The target was an MD-2-related lipid-recognition domain-containing protein from Sophophora, and the binder was a minibinder of 66 residues.

Target sequence: MWTNNFKLLLSLLFLLPFVKALGNEKTWTYTLVDITVTSSDESKVKAEARIERMGRGEFGLSGQIVLGVLVPPSIDVEVLTYRSADSGQTYKLQPYGVQRQGIYNALNNFYKNIIMESAKDCSNLPQFEGNLTEIGPDTYNFEKCQVKTDSFPQYMPEGFLKIVMLSYGEVEVKCEIIVNIEKKTF
Starting binder sequence: MKFEGEDYDIIIDKDGKIYFYDNEEKELLEFIEMEVPKEYFTTEELIEALEEMADNFGLELVEVDL

In silico complex, binder last:
């Protein structure tokens, strides 16, 4: 029963794009290839993440983030994007990314707009309206989460993307995610 | 600087901020605040990276002013 309701909802979501203009159908899919996370001080931030199979060739992110402290606003973050056209043998830095900025600015823009909805049904990651001004101490768990791509461009070049999130300040965290972008076979 | 494509244009302003323009909805898509990471490139490296990006996305460079 529960799985039948979920499959029905997924079918309805796929039907909605056909009611809209042609620009909403994506020509591409992605798969998770790798994820690594390190922290310079695990007493302040400990994070682990892994790729888990969801069935039918789909994968999601699962893991845990432990915030041992109230996260100070002096932490900066940035995101760099690298692309490989040779299946991960060489990577080139791309001319697009997220500039170094305060962690709360990033949470209120990047996380709120891209991650929060995708994390809603698969985690206890923060759900909020308005501006978040404080986070931690807390323990967050996520299980088989997938980033929804509805607002992403219709066309993407094939290849591997390595997305590198870096934090600076009291604790330094590095998160590397590798995805493989492929065109749909239609 | 402006790159034109069939479905999307990419606009990079003088500060290096990146905007997507949806040619079907006729509106800017600013769902992610992105910027050129200028500190990681020389000028020549950035030009090459932008040209390669344009080729990979199937875009044509149409404006070059800052």
């Amino acid at each position: 029963m529960w799985t039948n309701n979920f499959k029905l909802l997924l079918s309805l979501l796929f039907l909605l794009p056909f009611v809209k203009a042609l620009g909403n159908e994506k020509t591409w899919t992605y798969t998770l290839v790798d994820i690594t996370v390190t922290s310079s001080d695990e007493s302040k931030v400990k994070a682990e993440a892994r790729i888990e199979r969801m069935g039918r060739g789909e994968f999601g992110l699962s893991g845990q983030i432990v915030l041992g402290v109230l996260v100070p606003p002096s932490i900066d973050v940035e995101v760099l994007t690298y692309r490989s056209a040779d299946s991960g043998q060489t990577y080139k830095l791309q001319p697009y990314g997220v500039q170094r900025q305060g962690i709360y600015n990033a949470l209120n823009n990047f996380y709120k707009n891209i991650i929060m909805e995708s994390a809603k049904d698969c985690s206890n990651l923060p759900q909020f309206e308005g501006n978040l001004t404080e986070i931690g101490p807390d323990t967050y768990n996520f299980e088989k989460c997938q980033v929804k791509t509805d607002s992403f461009p219709q066309y993407m070049p094939e290849g591997f993307l390595k997305i590198v999130m870096l934090s600076y300040g009291e604790v330094e965290v590095k998160c590397e995610i590798i995805v493989n972008i492929e065109k749909k076979t239609f | 600087m402006k790159f034109e494509g069939e479905d999307y244009d990419i606009i990079i302003d003088k500060d290096g901020k990146i905007y997507f323009y949806d040619n079907e909805e006729k509106e800017l898509l600013e769902f992610i605040e992105m910027e050129v990471p200028k500190e990681y490139f020389t000028t020549e490296e950035l030009i090459e990276a932008l040209e390669e990006m344009a080729d990979n996305f199937g875009l044509e460079l149409v404006e070059v002013d800052l």

Every structure and every binding effect reported here was computed from modelled interfaces, and nothing was measured.

The site on the target combined two loops with neighbouring strands and a helix. One loop ran from K92 to Q99 and included P95, Y96 and G97. The other ran from S151 to P157 and included F152, P153, Y155 and M156. Strand residues E78, L80, R83 and Y168 lay alongside, as did I114 on a helix. The surface was therefore largely apolar and aromatic, with charged residues at E78, R83 and K92.

In the starting model, binder residues P37, F41, A49, L50 and M53 gathered around target P95, and several of them also reached Y96 or L93. Binder F57 covered M156 and P157, and F20 sat against P153. Binder E35 shared a backbone hydrogen bond with G97, Y40 hydrogen-bonded to E78, and E52 formed a salt bridge with K92. Binder E39 lay close to E78, which carries the same charge. Each trial below was compared with the reference, meaning the best design up to that point.

Trial 1 tested P37L. P37 sat in a binder loop and made apolar contact with target P95 and Y96. The P37L change seems to hurt, with a large predicted loss, and the reference was kept. The model gave no reliable placement for L37, so its contacts could not be read. Leucine is also apolar, so greasiness alone does not account for the result; the loss of proline's rigidity is a possible reason.

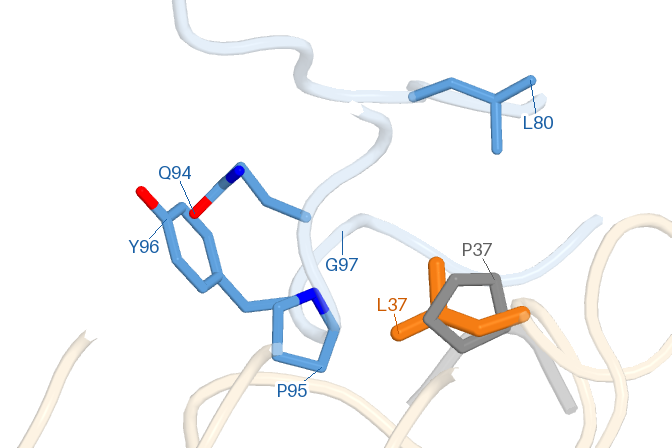
Close-up of P37L laid onto the earlier pose, with the old side chain in gray, the new one in orange and target residues L80, Q94, P95, Y96 and G97 in blue. The close-ups each come from a single predicted structure, whose polar contacts are dashed; the discussion ignores those that don't recur across predictions.

Trial 2 combined L29K + F57M. L29, on a binder strand, had no lasting contact with the target, whereas F57, on the helix, lay against M156 and P157. With both mutations in place, the binder plausibly binds the target worse, according to the prediction, and the reference did not change. K29 still made no lasting contact, and M57 kept P157 but not M156. The pose also shifted, bringing binder F31 to P153, E33 to N109 and the E35 side chain into a hydrogen bond with the backbone of Q99. The smaller contact at position 57 may have contributed, though the pair was not separated.

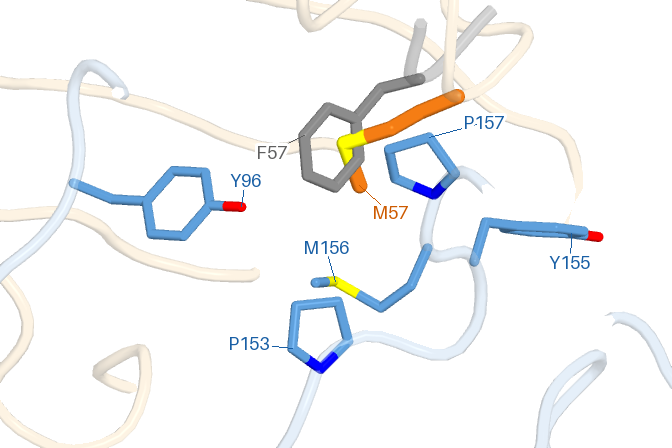
Close-up of F57M with target residues Y96, P153, Y155, M156 and P157.

Trial 3 tested F41Y. F41, in a binder loop, rested against target L93, Q94 and P95. In this binder, F41Y is predicted to leave binding about the same, so the mutation was not carried forward. Y41 stayed against L93 and P95, and its side chain gained a hydrogen bond to the backbone of L93 and Q94. Tyrosine retains the aromatic ring, which probably explains why the change was tolerated.

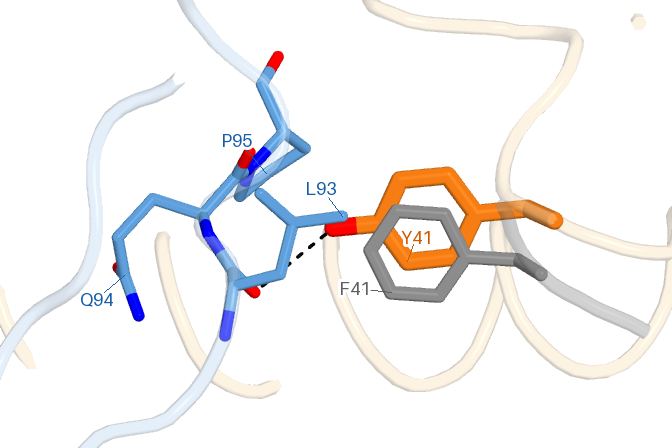
Close-up of F41Y with target residues L93, Q94 and P95.

Trial 4 combined E33G + Y40R, both in binder loops. E33 made only marginal contact with G97, V98 and N109, while Y40 hydrogen-bonded to E78 and lay against L80 and L93. For this mutant, predicted target binding was enhanced, and the double mutant became the reference. R40 formed a salt bridge with E78, added a hydrogen bond to Y168 and kept its contacts with L80 and L93. G33 made only slight contact, with F110. The pose shifted as well: F31 now reached Y96 and P153, and E39 was no longer close to E78. Arginine's positive charge suits the negative E78, but the gain cannot be assigned to Y40R alone.

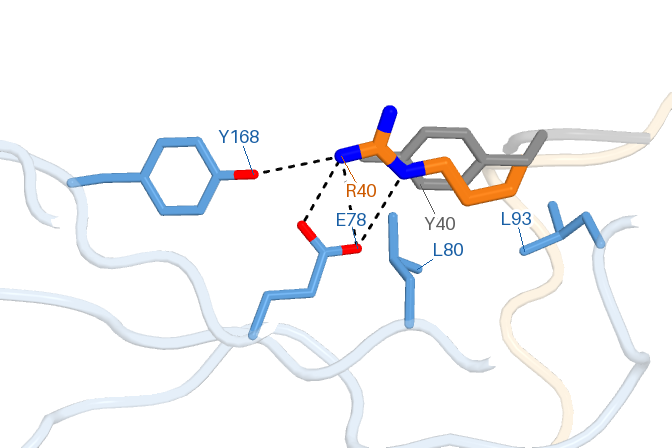
Close-up of Y40R with target residues E78, L80, L93 and Y168.

Trial 5 combined R40S + F57L. In the reference, R40 held E78 and Y168 through polar contacts and lay against L80 and L93, while helix residue F57 covered M156 and P157. The R40S + F57L change seems to hurt, and the predicted loss was large; R40 and F57 were retained. S40 made only faint contact with E78, L80 and L93, whereas L57 still touched both M156 and P157. Binder I32 also moved from I114 and F152 to N113. Serine is short and uncharged, so it cannot replace the salt bridge, a likely part of the loss.

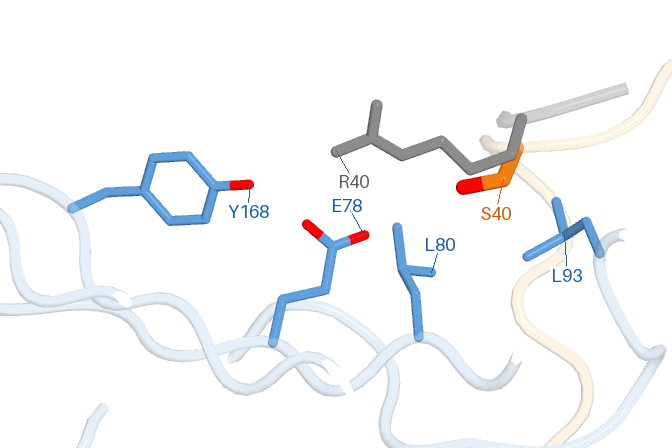
Close-up of R40S with target residues E78, L80, L93 and Y168.

Trial 6 tested N56D. N56, on the binder helix, lay against target R83 and P157. With N56D in place, the binder plausibly binds the target better by prediction, and D56 entered the reference. D56 kept both contacts and added a salt bridge with R83. The mutation was made alone, so the predicted gain belongs to it, and the pairing of opposite charges is the likely reason.

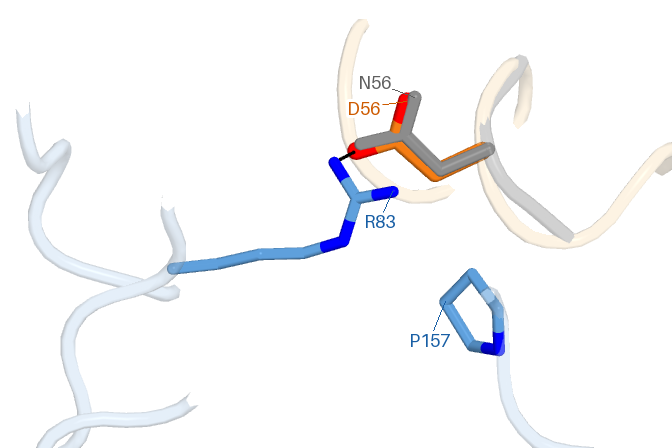
Close-up of N56D with target residues R83 and P157.

Trial 7 combined F31Y + D56Y. Loop residue F31 lay against target Y96, P153 and M156, and helix residue D56 held R83 in a salt bridge while also touching P157. In this binder, F31Y + D56Y is predicted to reduce binding, and neither mutation was kept. Y31 lost all three of those contacts and made a backbone hydrogen bond to N113 instead. Y56 still lay against R83 and P157, but without the salt bridge. Elsewhere, binder D7 and Y8 came away from Y155. Tyrosine cannot supply the negative charge that had paired with R83, though the changes at position 31 may matter as much.

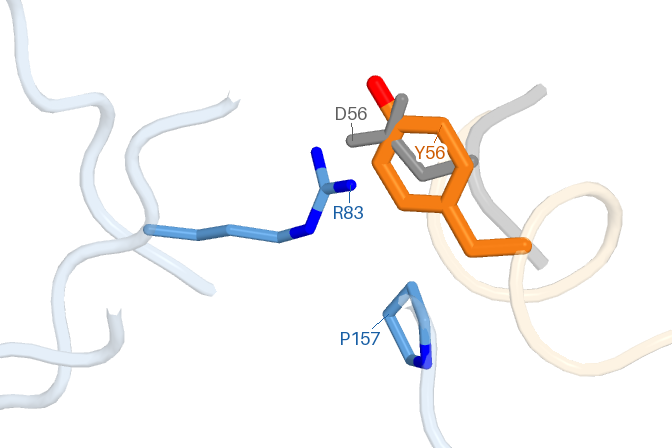
Close-up of D56Y with target residues R83 and P157.

Trial 8 combined L29K + E30P, two neighbouring positions on a binder strand. Neither L29 nor E30 had a lasting contact with the target. For this mutant, predicted target binding was enhanced, and both mutations joined the reference. K29 and P30 made no lasting contact either, so the interface does not explain the gain. An effect within the binder itself is possible, but the models did not show one, and the two mutations were not tested apart.

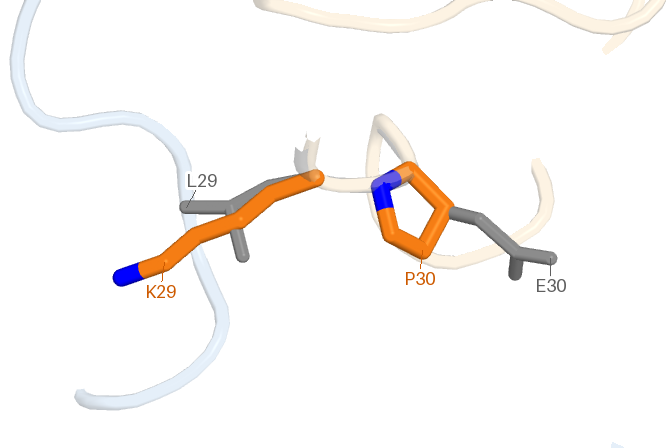
Close-up of L29K and E30P, where no target residue lies near enough to be drawn.

Trial 9 combined D15Q + F57L. D15, in a binder loop, only grazed target Q99, while F57 on the helix covered M156 and P157. The D15Q + F57L change seems to hurt, again with a large predicted loss, and the reference stood. Q15 grazed Q99 much as D15 had. L57 kept P157 but lost M156, and D56 no longer lay against R83. Leucine lacks the aromatic ring of phenylalanine, which may have weakened this end of the helix, although D15Q could also have played a part.

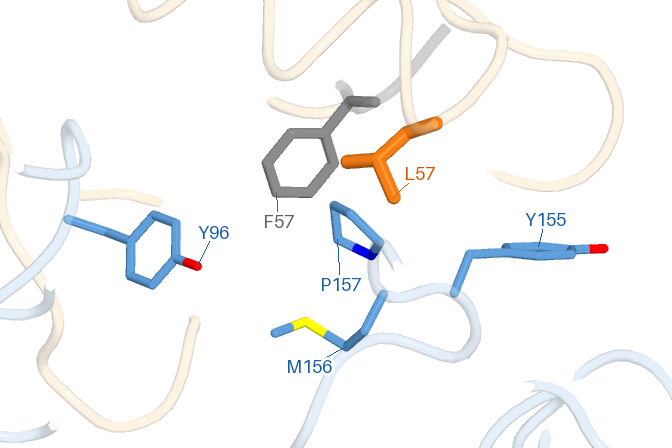
Close-up of F57L with target residues Y96, Y155, M156 and P157.

Trial 10 combined F31M + L50V. Loop residue F31 touched target Y96, P153 and M156, and helix residue L50 lay against P95. With both in place, the binder plausibly binds the target much worse, according to the prediction, and the reference was unchanged. M31 kept only P153, while V50 stayed against P95. I32 lost F152 and M34 lost G97. New hydrogen bonds from D15 and E35 to Q99, and from E35 to Q101, did not offset the predicted loss. The reduced contact at position 31 is a plausible cause, but the shorter V50 cannot be excluded.

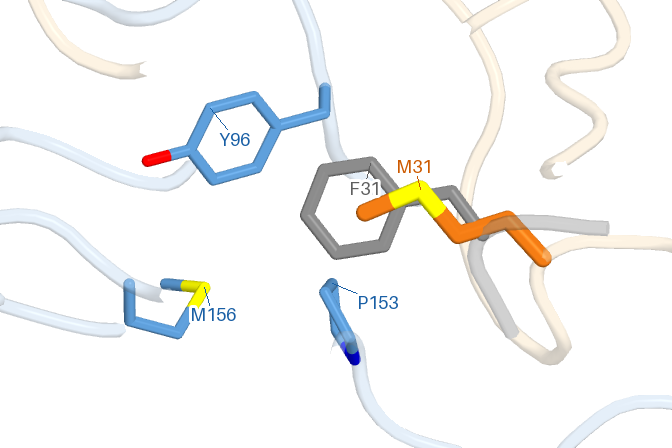
Close-up of F31M with target residues Y96, P153 and M156.

Trial 11 combined F20V + F41H. F20, on a binder strand, lay against target P153, and loop residue F41 against L93, Q94 and P95. In this binder, F20V + F41H is predicted to reduce binding strongly, and both phenylalanines were retained. V20 still touched P153, but H41 kept only L93. Histidine is more polar than phenylalanine and may suit this apolar patch less well; the share due to F20V is unknown.

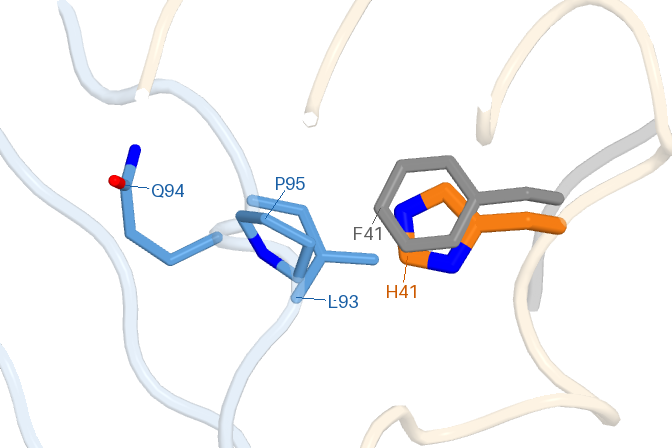
Close-up of F41H with target residues L93, Q94 and P95.

Trial 12 tested P37L again, now in the updated reference. P37 still lay against target P95 and Y96. For this mutant, predicted target binding was greatly diminished, and P37 stayed. As in trial 1, L37 could not be placed reliably, so the contacts offer no explanation. The mutations accepted in between had not made leucine acceptable here.

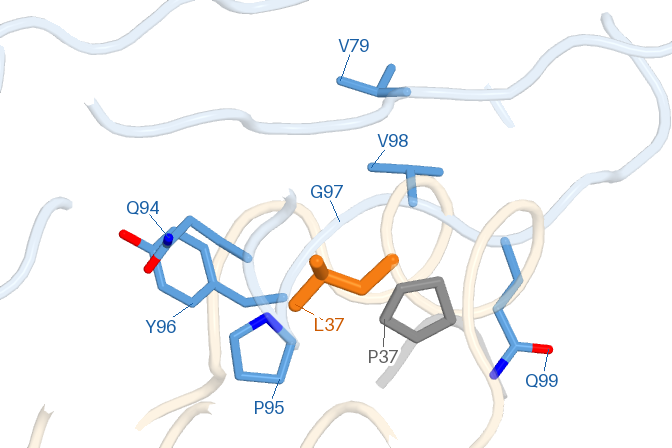
Close-up of P37L laid onto the earlier pose, with target residues V79, Q94, P95, Y96, G97, V98 and Q99.

Trial 13 tested Y8D. Y8, on a binder strand, lay against target Y155. The Y8D change seems to hurt, with a large predicted loss, and the reference kept its tyrosine. The D8 side chain formed a hydrogen bond to the backbone of Q154 and Y155 but gave up the packing against Y155. Replacing an aromatic side chain with a small charged one probably cost more apolar contact than the hydrogen bond returned.

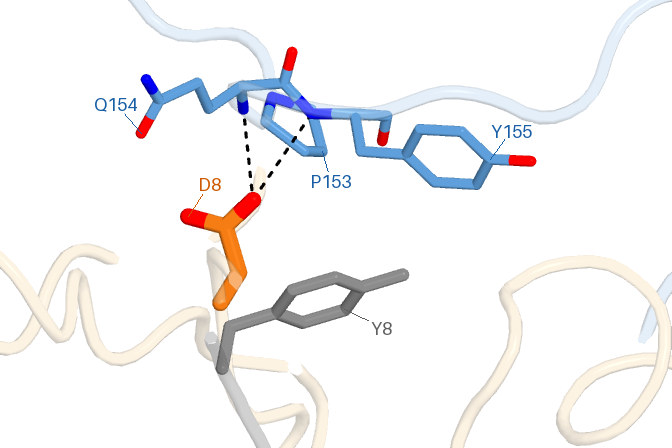
Close-up of Y8D with target residues P153, Q154 and Y155.

Trial 14 combined E35M + L50K. Loop residue E35 shared a backbone hydrogen bond with target G97, and its side chain both hydrogen-bonded to Q99 and lay against it. Helix residue L50 touched P95. With both mutations in place, the binder plausibly binds the target worse by prediction, and neither was adopted. M35 kept the backbone bond and the contact with Q99 but lost the side-chain hydrogen bond, while K50 still touched P95. The backbone hydrogen bond from V36 to Q99 also disappeared. Methionine's apolar side chain is a poor substitute for glutamate beside polar Q99, though L50K may share the blame.

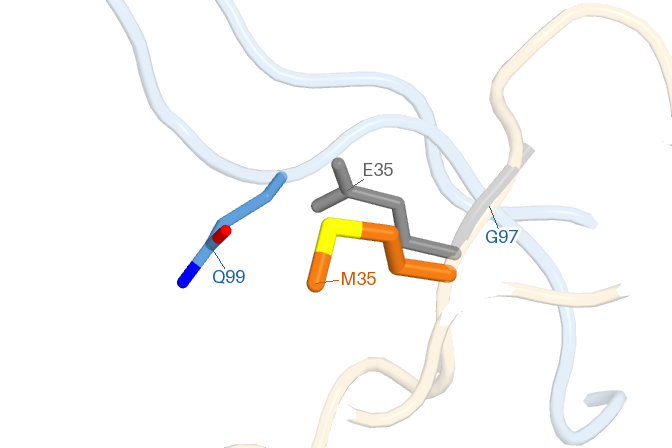
Close-up of E35M with target residues G97 and Q99.

Trial 15 combined E35H + L46W. E35 made the same contacts with G97 and Q99 as before, and helix residue L46 only brushed P95. In this binder, E35H + L46W is predicted to reduce binding strongly, and the reference held. H35 kept the backbone bond to G97 and stayed against Q99, but without the side-chain hydrogen bond. W46 still only brushed P95, so the larger ring brought no clear new contact. The lost hydrogen bond may be part of the cause, but it seems a small change for so large a predicted effect.

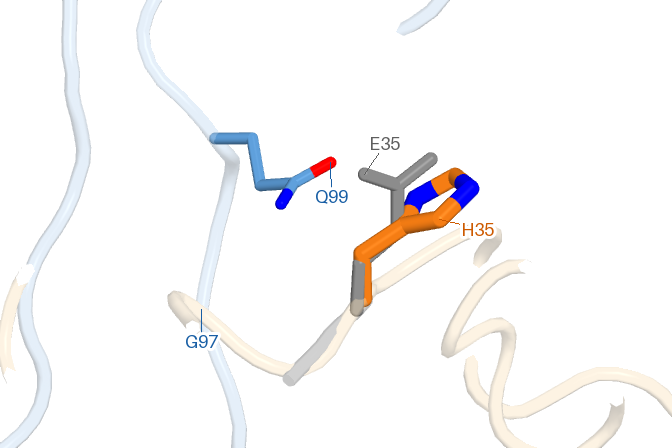
Close-up of E35H with target residues G97 and Q99.

Trial 16 tested E35L alone, against the same G97 and Q99 contacts. For this mutant, predicted target binding was greatly diminished, and E35 was retained. L35 turned to P95 and made a backbone hydrogen bond to Q99, but the backbone pairing with G97 and the side-chain bond to Q99 were both gone. F31 lost M156 and P37 lost P95, while D7 gained a hydrogen bond to Y155 and V36 reached P95. Apolar leucine cannot replace glutamate's polar contact, which probably contributed.

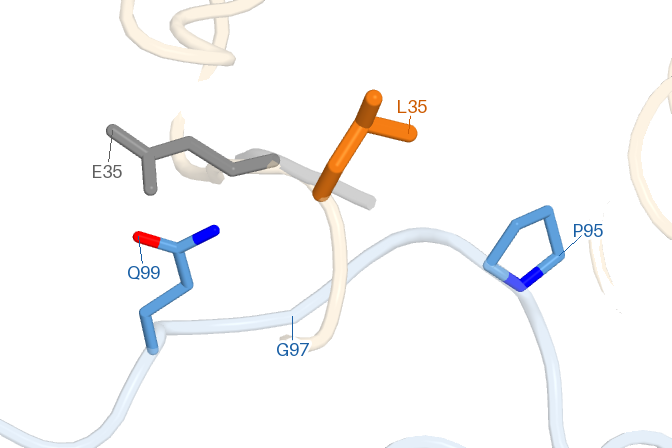
Close-up of E35L with target residues P95, G97 and Q99.

Trial 17 combined E35M + A49L. E35 held G97 and Q99 as before, and helix residue A49 lay against P95. The E35M + A49L change seems to hurt, with a large predicted loss, and neither mutation was kept. M35 made only faint contact with P95, Y96 and Q99, while L49 still touched P95. Contacts from F31 to M156, V36 to Q99 and F41 to Q94 were also lost. The bulkier leucine may have crowded the helix against the loop, but the loss of glutamate is an equally possible cause.

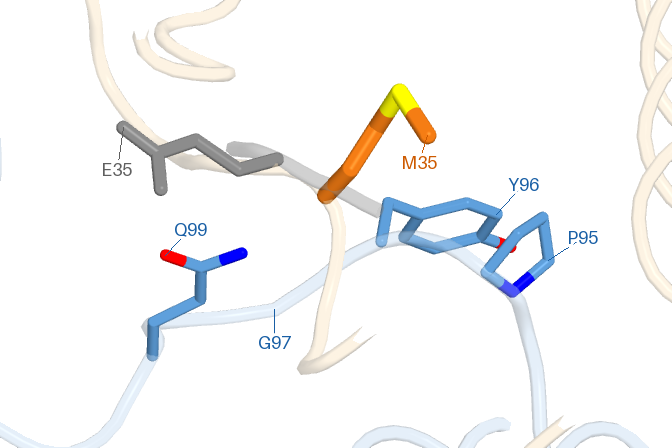
Close-up of E35M with target residues P95, Y96, G97 and Q99.

The best design overall was therefore the one reached in trial 8, carrying L29K, E30P, E33G, Y40R and N56D. It was predicted to bind far better than the starting design.

Final binder sequence: MKFEGEDYDIIIDKDGKIYFYDNEEKELKPFIGMEVPKERFTTEELIEALEEMADDFGLELVEVDL

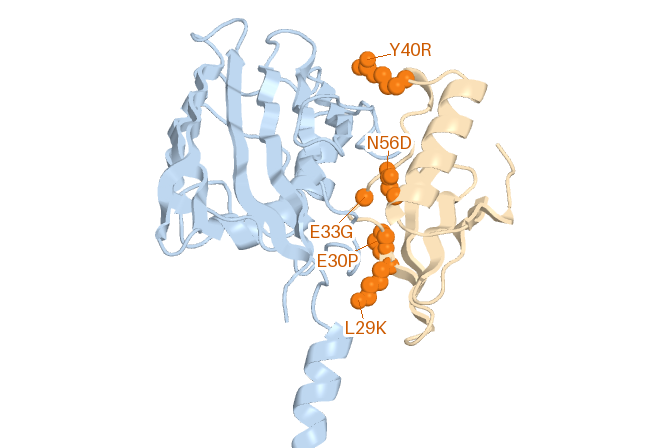
The whole final complex, with the target in pale blue, the binder in pale orange and the side chains that differ from the start shown as orange spheres.

Taken together, the predictions favor a binder that matches the target's apolar loops with apolar, mostly aromatic side chains and places charges only where the target offers a partner. Around target P95 and Y96, proline at binder position 37 was the firmest requirement, since leucine failed there alone in both backgrounds. Position 41 wants an aromatic side chain against L93 and P95: tyrosine matched phenylalanine, while histidine fared badly alongside F20V. Near Y155, tyrosine at position 8 was favored over aspartate in a direct test.

Phenylalanine at positions 31 and 57 is also favored, for contact with Y96, P153, M156 and P157. Every replacement tried at either position lost, but always with a second mutation, so this evidence is weaker. The same caution applies to F20, A49 and L50.

For charge, aspartate at position 56 facing R83 has the clearest support, because N56D improved the prediction alone. Arginine at position 40 facing E78 and Y168 is favored too, though it arrived with E33G and its loss was tested only with F57L. Glutamate at position 35 should stay beside G97 and Q99: leucine failed alone, and methionine and histidine failed in combination. The gain from L29K + E30P is a reminder that positions away from the interface can matter for reasons the contacts do not reveal. What the predictions advise against is replacing P37, putting an apolar residue at position 35, or giving up an aromatic contact for a small polar one.